Client: What surface of the target does the binder cover?

Consultant: The target is a bacterial DUF5069 domain-containing protein. The binder covers a patch of loops and helices where arginines, lysines and a few glutamates lie among prolines, aromatic rings and an isoleucine. Every structure and binding effect we discuss is computed rather than measured.

Client: The target sequence is: MTTTQAHPEAAANERWDGGVVDNEWKPRPRGWMVGDLEWVARMSDKARAQANGTIGEYIYPCPADKRCLEALELDPQAFKAIAVAAHGDDDLLHAVKSASPAIREGRHEFSTARK

The starting minibinder, 93 residues long, is: SEKEPMLEDLDYMLDVLKKARRRAKSERARRRAEELYRRVKELRREVKKAREERFDELQDIFDKYYARLEKIVKEVGITEGELKEMKELRRRQ

Modelled complex:
């Protein structure tokens, strides 16, 4: 009998797609990482919610989403397709790294903090 | 710091809202642009003085105000070309 390692996705349902807090859906907070990628968690929650018609009062892409996408060299629709297809953050990370010309060629730099 | 990009975005939103107020053809549209302008100014002050613990809350408020801005922009007829021009002018400064 083989034992499958548990993935952290049990917490991820509330955290990978955002979650309801005080009767309002919210994306994950800005500091949440997907591997070494900043912003991608929050942005993917919003992109997926937009595709599902559940984004509410939030918007995709917002200005920070646009800067993140510019650094990844991905257009908003391409990222949204990736976010919709991904099965959790590990899958999302691999798909983004595969699709991003900036990451593939080692020129990706993005931080929510300005230096 | 994480503040600077948001402060720049908020300043852009204030510029767009000034234009929306001038473009508005109804009192309702003008009042909405004026109310959002006040809220964005207040948010800007809060971001400027905020400690790091508040950034998640402030980002949520920002996203909602930006979504409201987009609705106002559409209602008063500000075009994508006009928005791009406004962003370009800010970048050169």
């Amino acid at each position: 009998m083989t034992t499958t390692q548990a993935h952290p996705e049990a917490a991820a349902n509330e955290r990978w797609d955002g979650g309801v807090v005080d009767n309002e859906w919210k994306p994950r907070p800005r500091g949440w990482m997907v591997g070494d990628l900043e912003w991608v968690a929050r942005m993917s929650d919003k992109a997926r919610a937009q595709a599902n018609g559940t984004i509410g009062e939030y918007i995709y892409p917002c200005p920070a989403d646009k800067r993140c996408l510019e650094a990844l060299e991905l257009d908003p629709q391409a990222f949204k397709a990736i976010a919709v297809a991904a099965h959790g953050d590990d899958d999302l990370l691999h798909a983004v790294k595969s699709a991003s010309p900036a990451i593939r060629e080692g020129r990706h730099e993005f931080s929510t903090a300005r230096k | 710091s994480e503040k600077e990009p948001m402060l720049e975005d908020l300043d852009y939103m204030l510029d767009v809202l000034k234009k929306a107020r001038r473009r508005a053809k109804s009192e309702r549209a003008r009042r909405r642009a004026e109310e959002l302008y006040r809220r964005v100014k207040e948010l800007r002050r809060e971001v400027k003085k905020a400690r790091e613990e508040r950034f998640d809350e402030l980002q949520d408020i920002f996203d909602k105000y930006y979504a409201r801005l987009e609705k106002i922009v559409k209602e008063v007829g500000i075009t994508e070309g006009e928005l791009k021009e406004m962003k370009e002018l800010r970048r050169r400064q």

The first candidate has E4->R, F55->A and D56->A. What happens?

Consultant: These binder residues rest against target R114, R30 and P29, respectively. The combination is predicted to be very damaging. No reliable pose emerges, and the blame cannot be divided among the mutations.

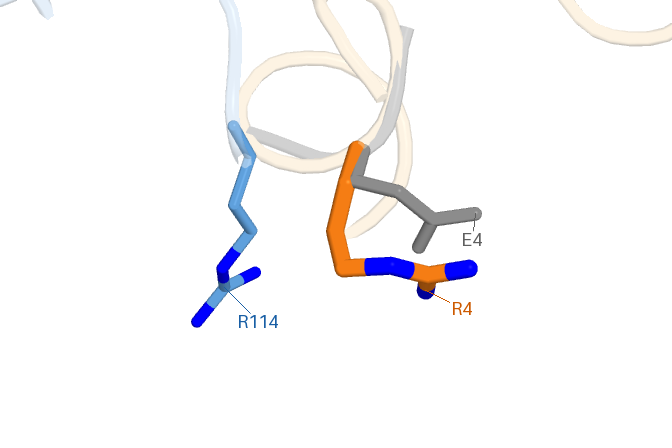
E4->R overlaid on the earlier pose near target R114, with the old side chain gray, the new one orange and the target's residues blue. Here and below, any dashes link polar atoms that lie close in one sampled model; the text follows the consensus of the predictions, so the two can differ.

Client: What about E2->F with Y66->M?

Consultant: Binder E2 forms a salt bridge with target R30 and touches A113, while binder Y66 covers target I59, C62 and P63. This is a large predicted loss. The binder has no convincing placement, perhaps because a charge pair and a broad ring disappear together.

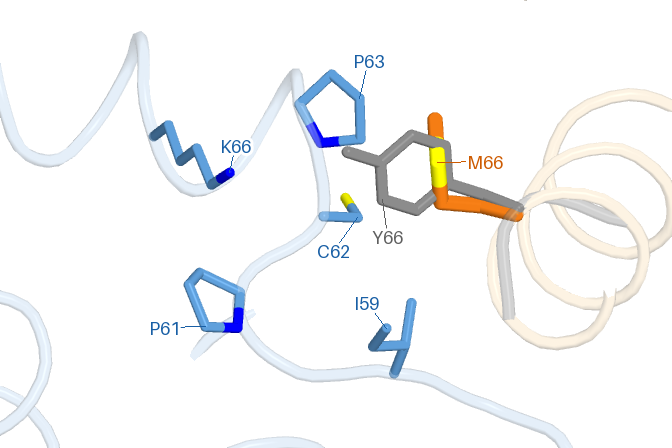
Y66->M on the earlier pose, with target I59, C62 and P63.

Client: And E2->Q alone?

Consultant: Changing this partner of target R30 is expected to hurt badly. The pose becomes uncertain. Glutamine keeps the size of glutamate, so the charge probably matters in this design.

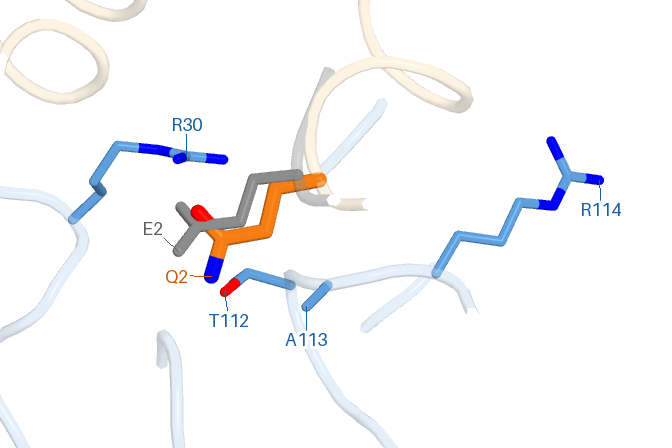
E2->Q on the earlier pose, near target R30 and A113.

Client: How does D56->R fare?

Consultant: Binder D56 lies against target P29. The mutation is expected to reduce affinity sharply. No dependable complex results, possibly because nearby target R30 repels the arginine.

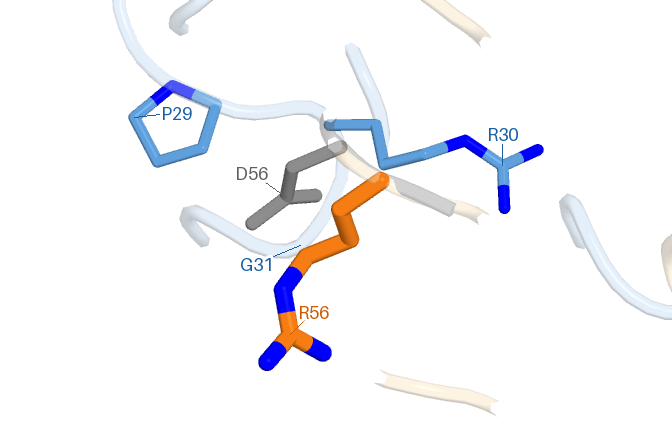
D56->R on the earlier pose, beside target P29, R30 and G31.

Client: Suppose we combine F55->D, F62->D and D63->W?

Consultant: On binder helix 3, the phenylalanines touch target R30 and P63, and D63 pairs with target R42 and K46 while touching Y58. The predicted loss is large. No pose is trustworthy; plausibly, acids suit the packing sites poorly and tryptophan cannot satisfy the positive charges.

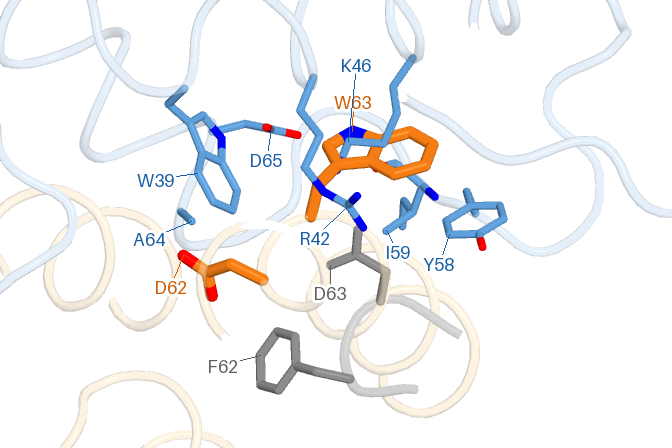
D63->W and F62->D on the earlier pose, with target R42, K46 and Y58.

Client: What of E2->D and A67->Q?

Consultant: Binder E2 pairs with target R30, and the small A67 sits against target I59. Together the mutations are predicted to be severely damaging. With no settled pose, either shorter reach or added bulk could be responsible.

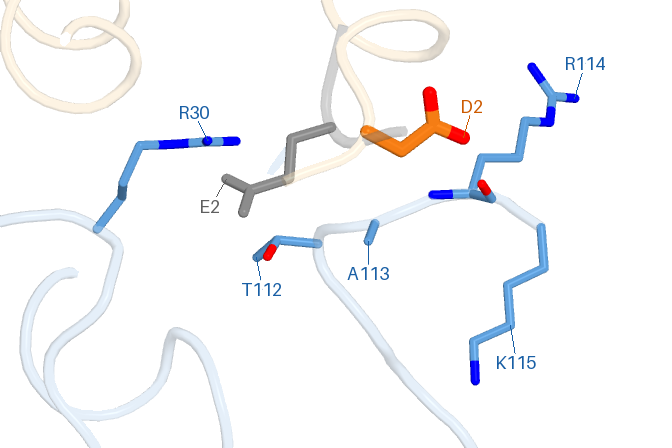
E2->D on the earlier pose, near target R30 and A113.

Client: And F55->Y, D60->S and E70->N?

Consultant: Binder F55 touches target R30, D60 bridges target K26 and R42 against Y58, and E70 touches target I59. This candidate is expected to hurt greatly. The binder sits differently, and none of the new residues holds a steady contact. Losing the D60 salt bridges may contribute.

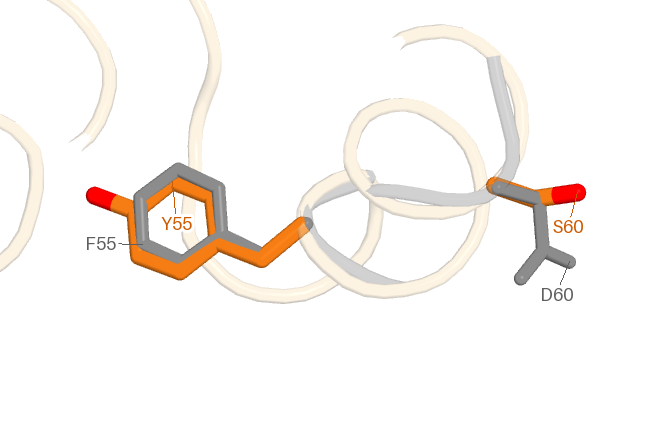
D60->S and F55->Y, with the old binder laid onto the new pose.

Client: What does F62->W do?

Consultant: Binder F62 lies on target P63. Tryptophan brings a large predicted loss. The binder finds no reliable position, suggesting that the bigger ring does not fit.

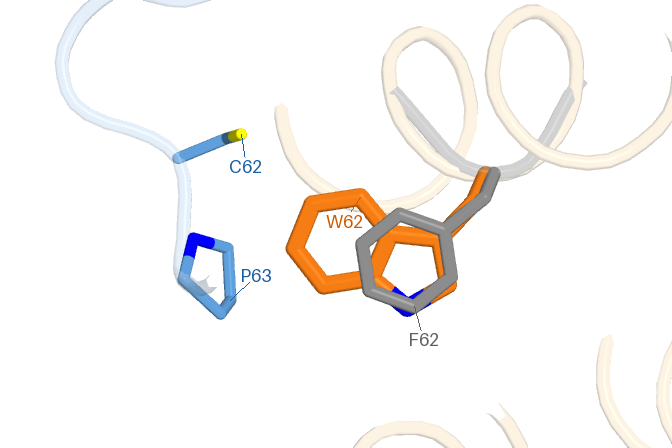
F62->W on the earlier pose, beside target C62 and P63.

Client: And Q59->N?

Consultant: Binder Q59 leans on target W39. Shortening it is expected to reduce affinity steeply. The pose is unresolved; perhaps the amide needs its full reach to meet that ring.

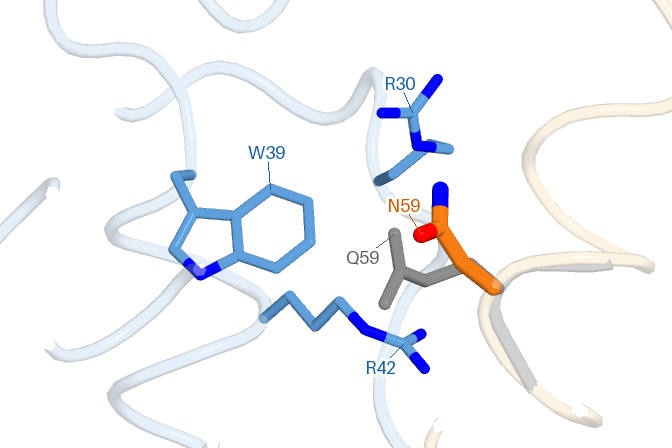
Q59->N on the earlier pose, with target R30, W39 and R42.

Client: What happens with K87->A?

Consultant: K87, on binder helix 4, sits close to target K66, another positive charge. The mutation is predicted to be advantageous, and this candidate becomes the working design. Alanine makes no lasting contact, so relief of repulsion is the likely reason.

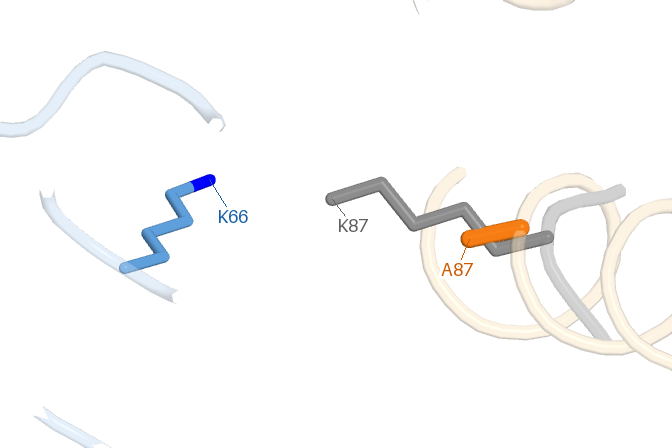
K87->A near target K66.

Client: On that background, what about D63->N?

Consultant: Binder D63 pairs with target R42 and K46. The amide is predicted to be highly damaging. No credible pose remains despite the similar shape, which points to a need for negative charge.

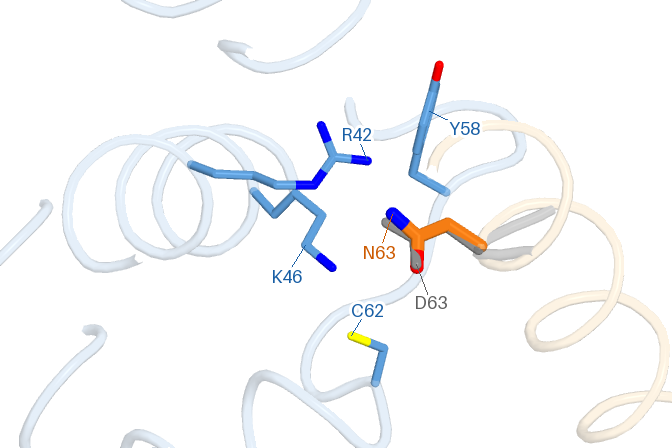
D63->N on the earlier pose, with target R42, K46 and Y58.

Client: And E2->D with A67->R?

Consultant: Binder E2 meets target R30 and A113, and A67 meets target I59. The pair is expected to hurt substantially. Aspartate keeps both contacts, but arginine touches target E57 and hydrogen-bonds to the backbone of G56 and Y58. The pose shifts and binder Y66 leaves target C62, making the arginine's bulk the likelier cause.

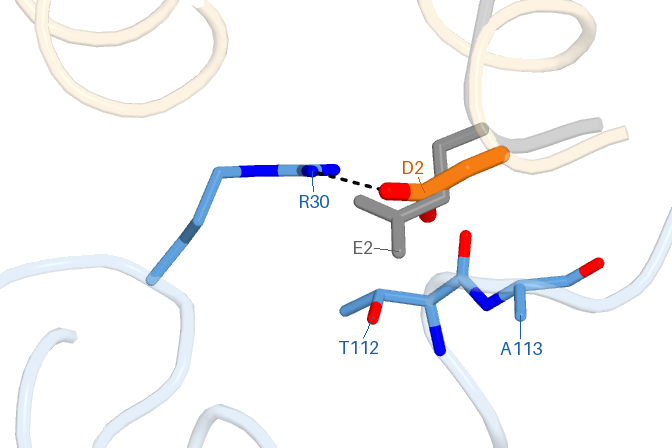
E2->D with target R30, T112 and A113.

Client: How about F55->M, D63->E and K84->A?

Consultant: Binder F55 touches target R30, D63 engages target R42, K46 and Y58, and K84 has no steady partner. This is a predicted gain, and all three enter the working design.

E63 keeps those contacts and adds packing against target K46 and C62. M55 only grazes target R30, and A84 stays free. Target R30 now pairs with binder E52 and D56, while binder E2 loses its contacts and Y66 loses target C62. The longer acid may fit more snugly, but no mutation can be credited separately.

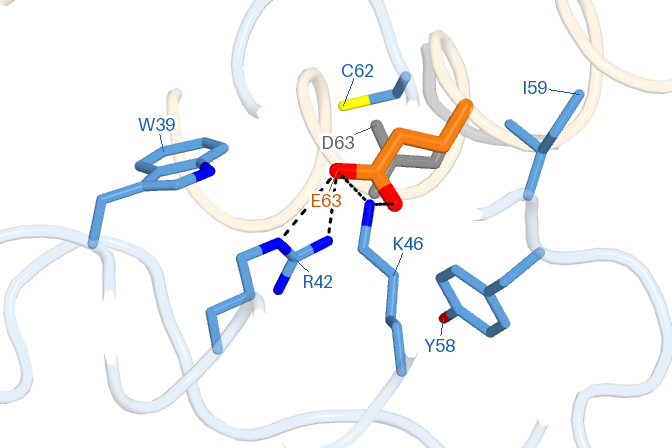
D63->E among target R42, K46, Y58 and C62.

Client: What follows from E52->D, D56->N and E63->R?

Consultant: The first two binder acids pair with target R30, and the third with target R42 and K46. A large loss is predicted. The complex is poorly defined, probably because one charge is removed and another reversed opposite a positive surface.

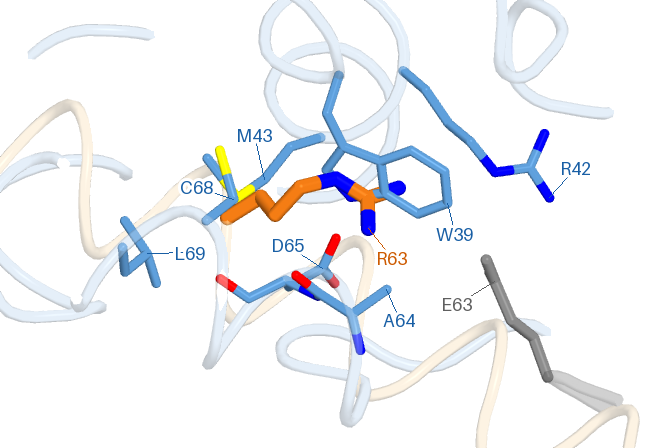
E63->R on the earlier pose, near target W39, R42 and D65.

Client: And K3->L, F62->N and Y66->H?

Consultant: Binder K3 has no regular contact, F62 touches target P63, and Y66 spans target I59 and P63. The set is expected to reduce affinity greatly. No firm pose appears; smaller, more polar side chains may cover this nonpolar patch poorly.

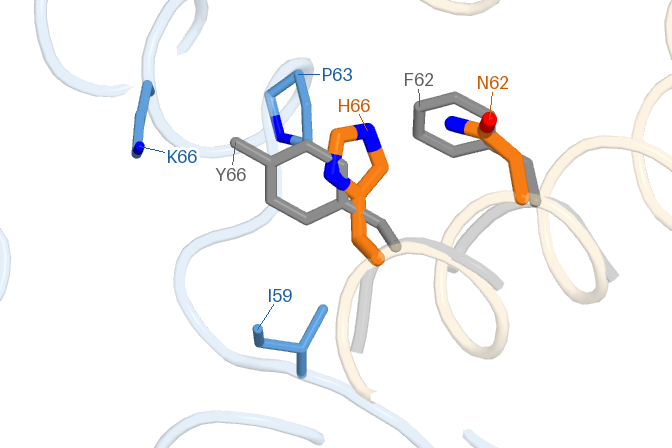
Y66->H and F62->N on the earlier pose, with target I59, P63 and K66.

Client: What about A67->M by itself?

Consultant: Binder A67 rests on target I59. Methionine is expected to hurt. It touches target E57 instead; elsewhere, binder E2 regains target A113 and binder D56 loses its bridge to target R30. As with glutamine and arginine here, size seems the problem.

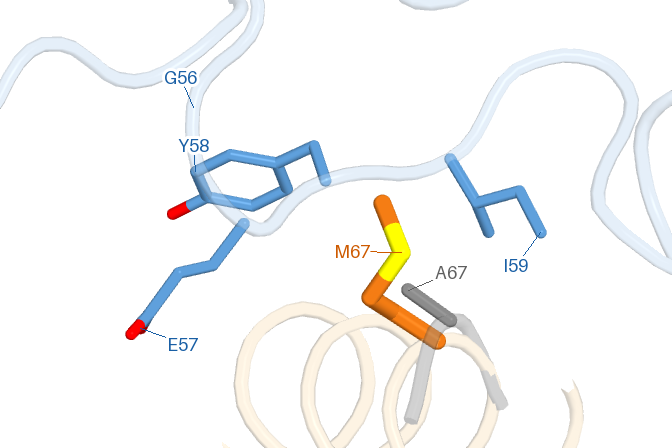
A67->M beside target E57, Y58 and I59.

Client: How do P5->E and K71->R fare?

Consultant: Binder P5, in helix 1, now just brushes target R67, and K71 has no stable contact. The pair is expected to enhance affinity and joins the working design. E5 lies against target R67 and forms a salt bridge with it, while R71 stays unengaged. Binder E2 regains target R30 and Y66 regains target C62, though D56 leaves target P29. The new charge pair is a plausible cause, as is removing a helix proline, but neither mutation appears alone.

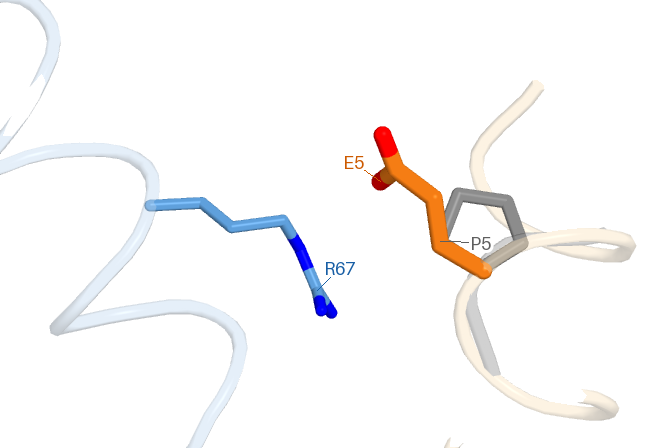
P5->E beside target R67.

Client: And K64->Y?

Consultant: Binder K64 bridges to target E24 and lies along E57 and Y58. Tyrosine is predicted to be very damaging. It keeps only target E57, and the pose shifts. Binder Y66 loses target C62, although new contacts appear, including binder R71 with target E57. These apparently cannot replace the lysine's charge pairing and packing.

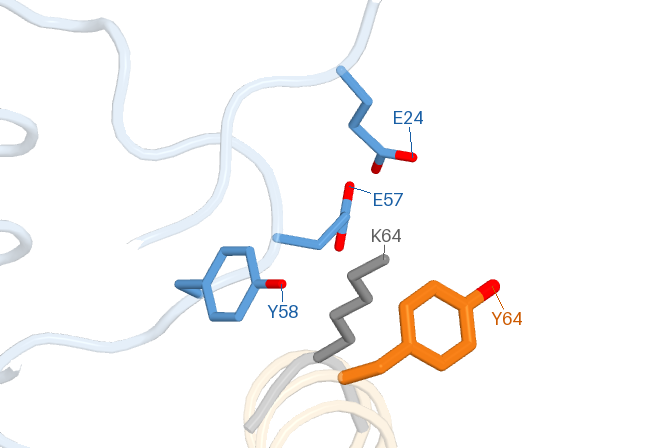
K64->Y with target E24, E57 and Y58.

Client: What about F62->V, K64->V and E70->D?

Consultant: Binder F62 touches target P63, K64 meets target E24, E57 and Y58, and E70 touches target I59. The result is a predicted loss. V62 falls out of contact, V64 keeps the packing without the salt bridge, and D70 still reaches target I59. Binder Y66 gains a hydrogen bond to target K66, which seemingly does not offset the missing ring and charge.

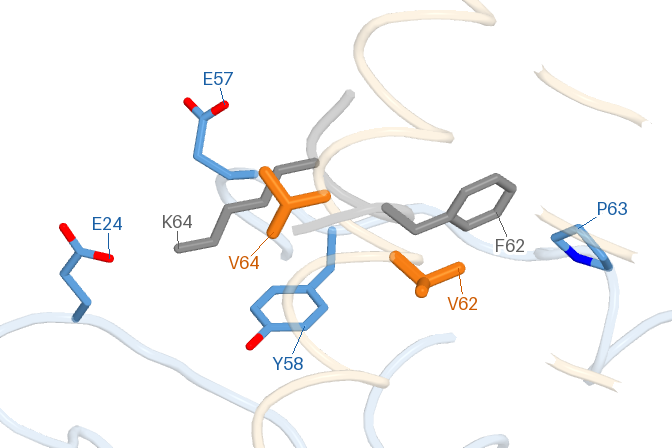
K64->V and F62->V with target E24, E57, Y58 and P63.

Client: Which design is best overall?

Consultant: The working design carrying P5->E, F55->M, D63->E, K71->R, K84->A and K87->A, a large predicted gain over the start with a confidently modelled interface. Its sequence is: SEKEEMLEDLDYMLDVLKKARRRAKSERARRRAEELYRRVKELRREVKKAREERMDELQDIFEKYYARLERIVKEVGITEGELAEMAELRRRQ

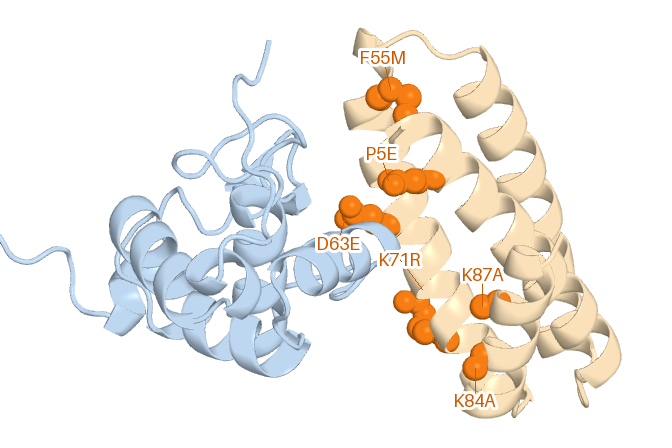
The final complex, with the target pale blue, the binder pale orange and side chains that differ from the start as orange spheres.

Client: So what does this target want from a binder?

Consultant: The predictions favor acids facing its positive residues: binder D60 and E63 at target K26, R42 and K46; binder E2, E52 and D56 around target R30; and binder E5 and D9 at target R67. Binder K64 supplies the opposite charge for target E24. Several of these roles rest on modelled contacts or combined mutations only.

They also favor closely fitted packing along helix 3: glutamine at 59 against target W39, phenylalanine at 62 on target P63, tyrosine at 66 across target I59, C62 and P63, and alanine at 67 against target I59. They argue against neutralizing or reversing the interface acids, placing positive charge at binder 56 or 87, shortening 59, resizing the ring at 62, removing the lysine at 64, or adding bulk at 67.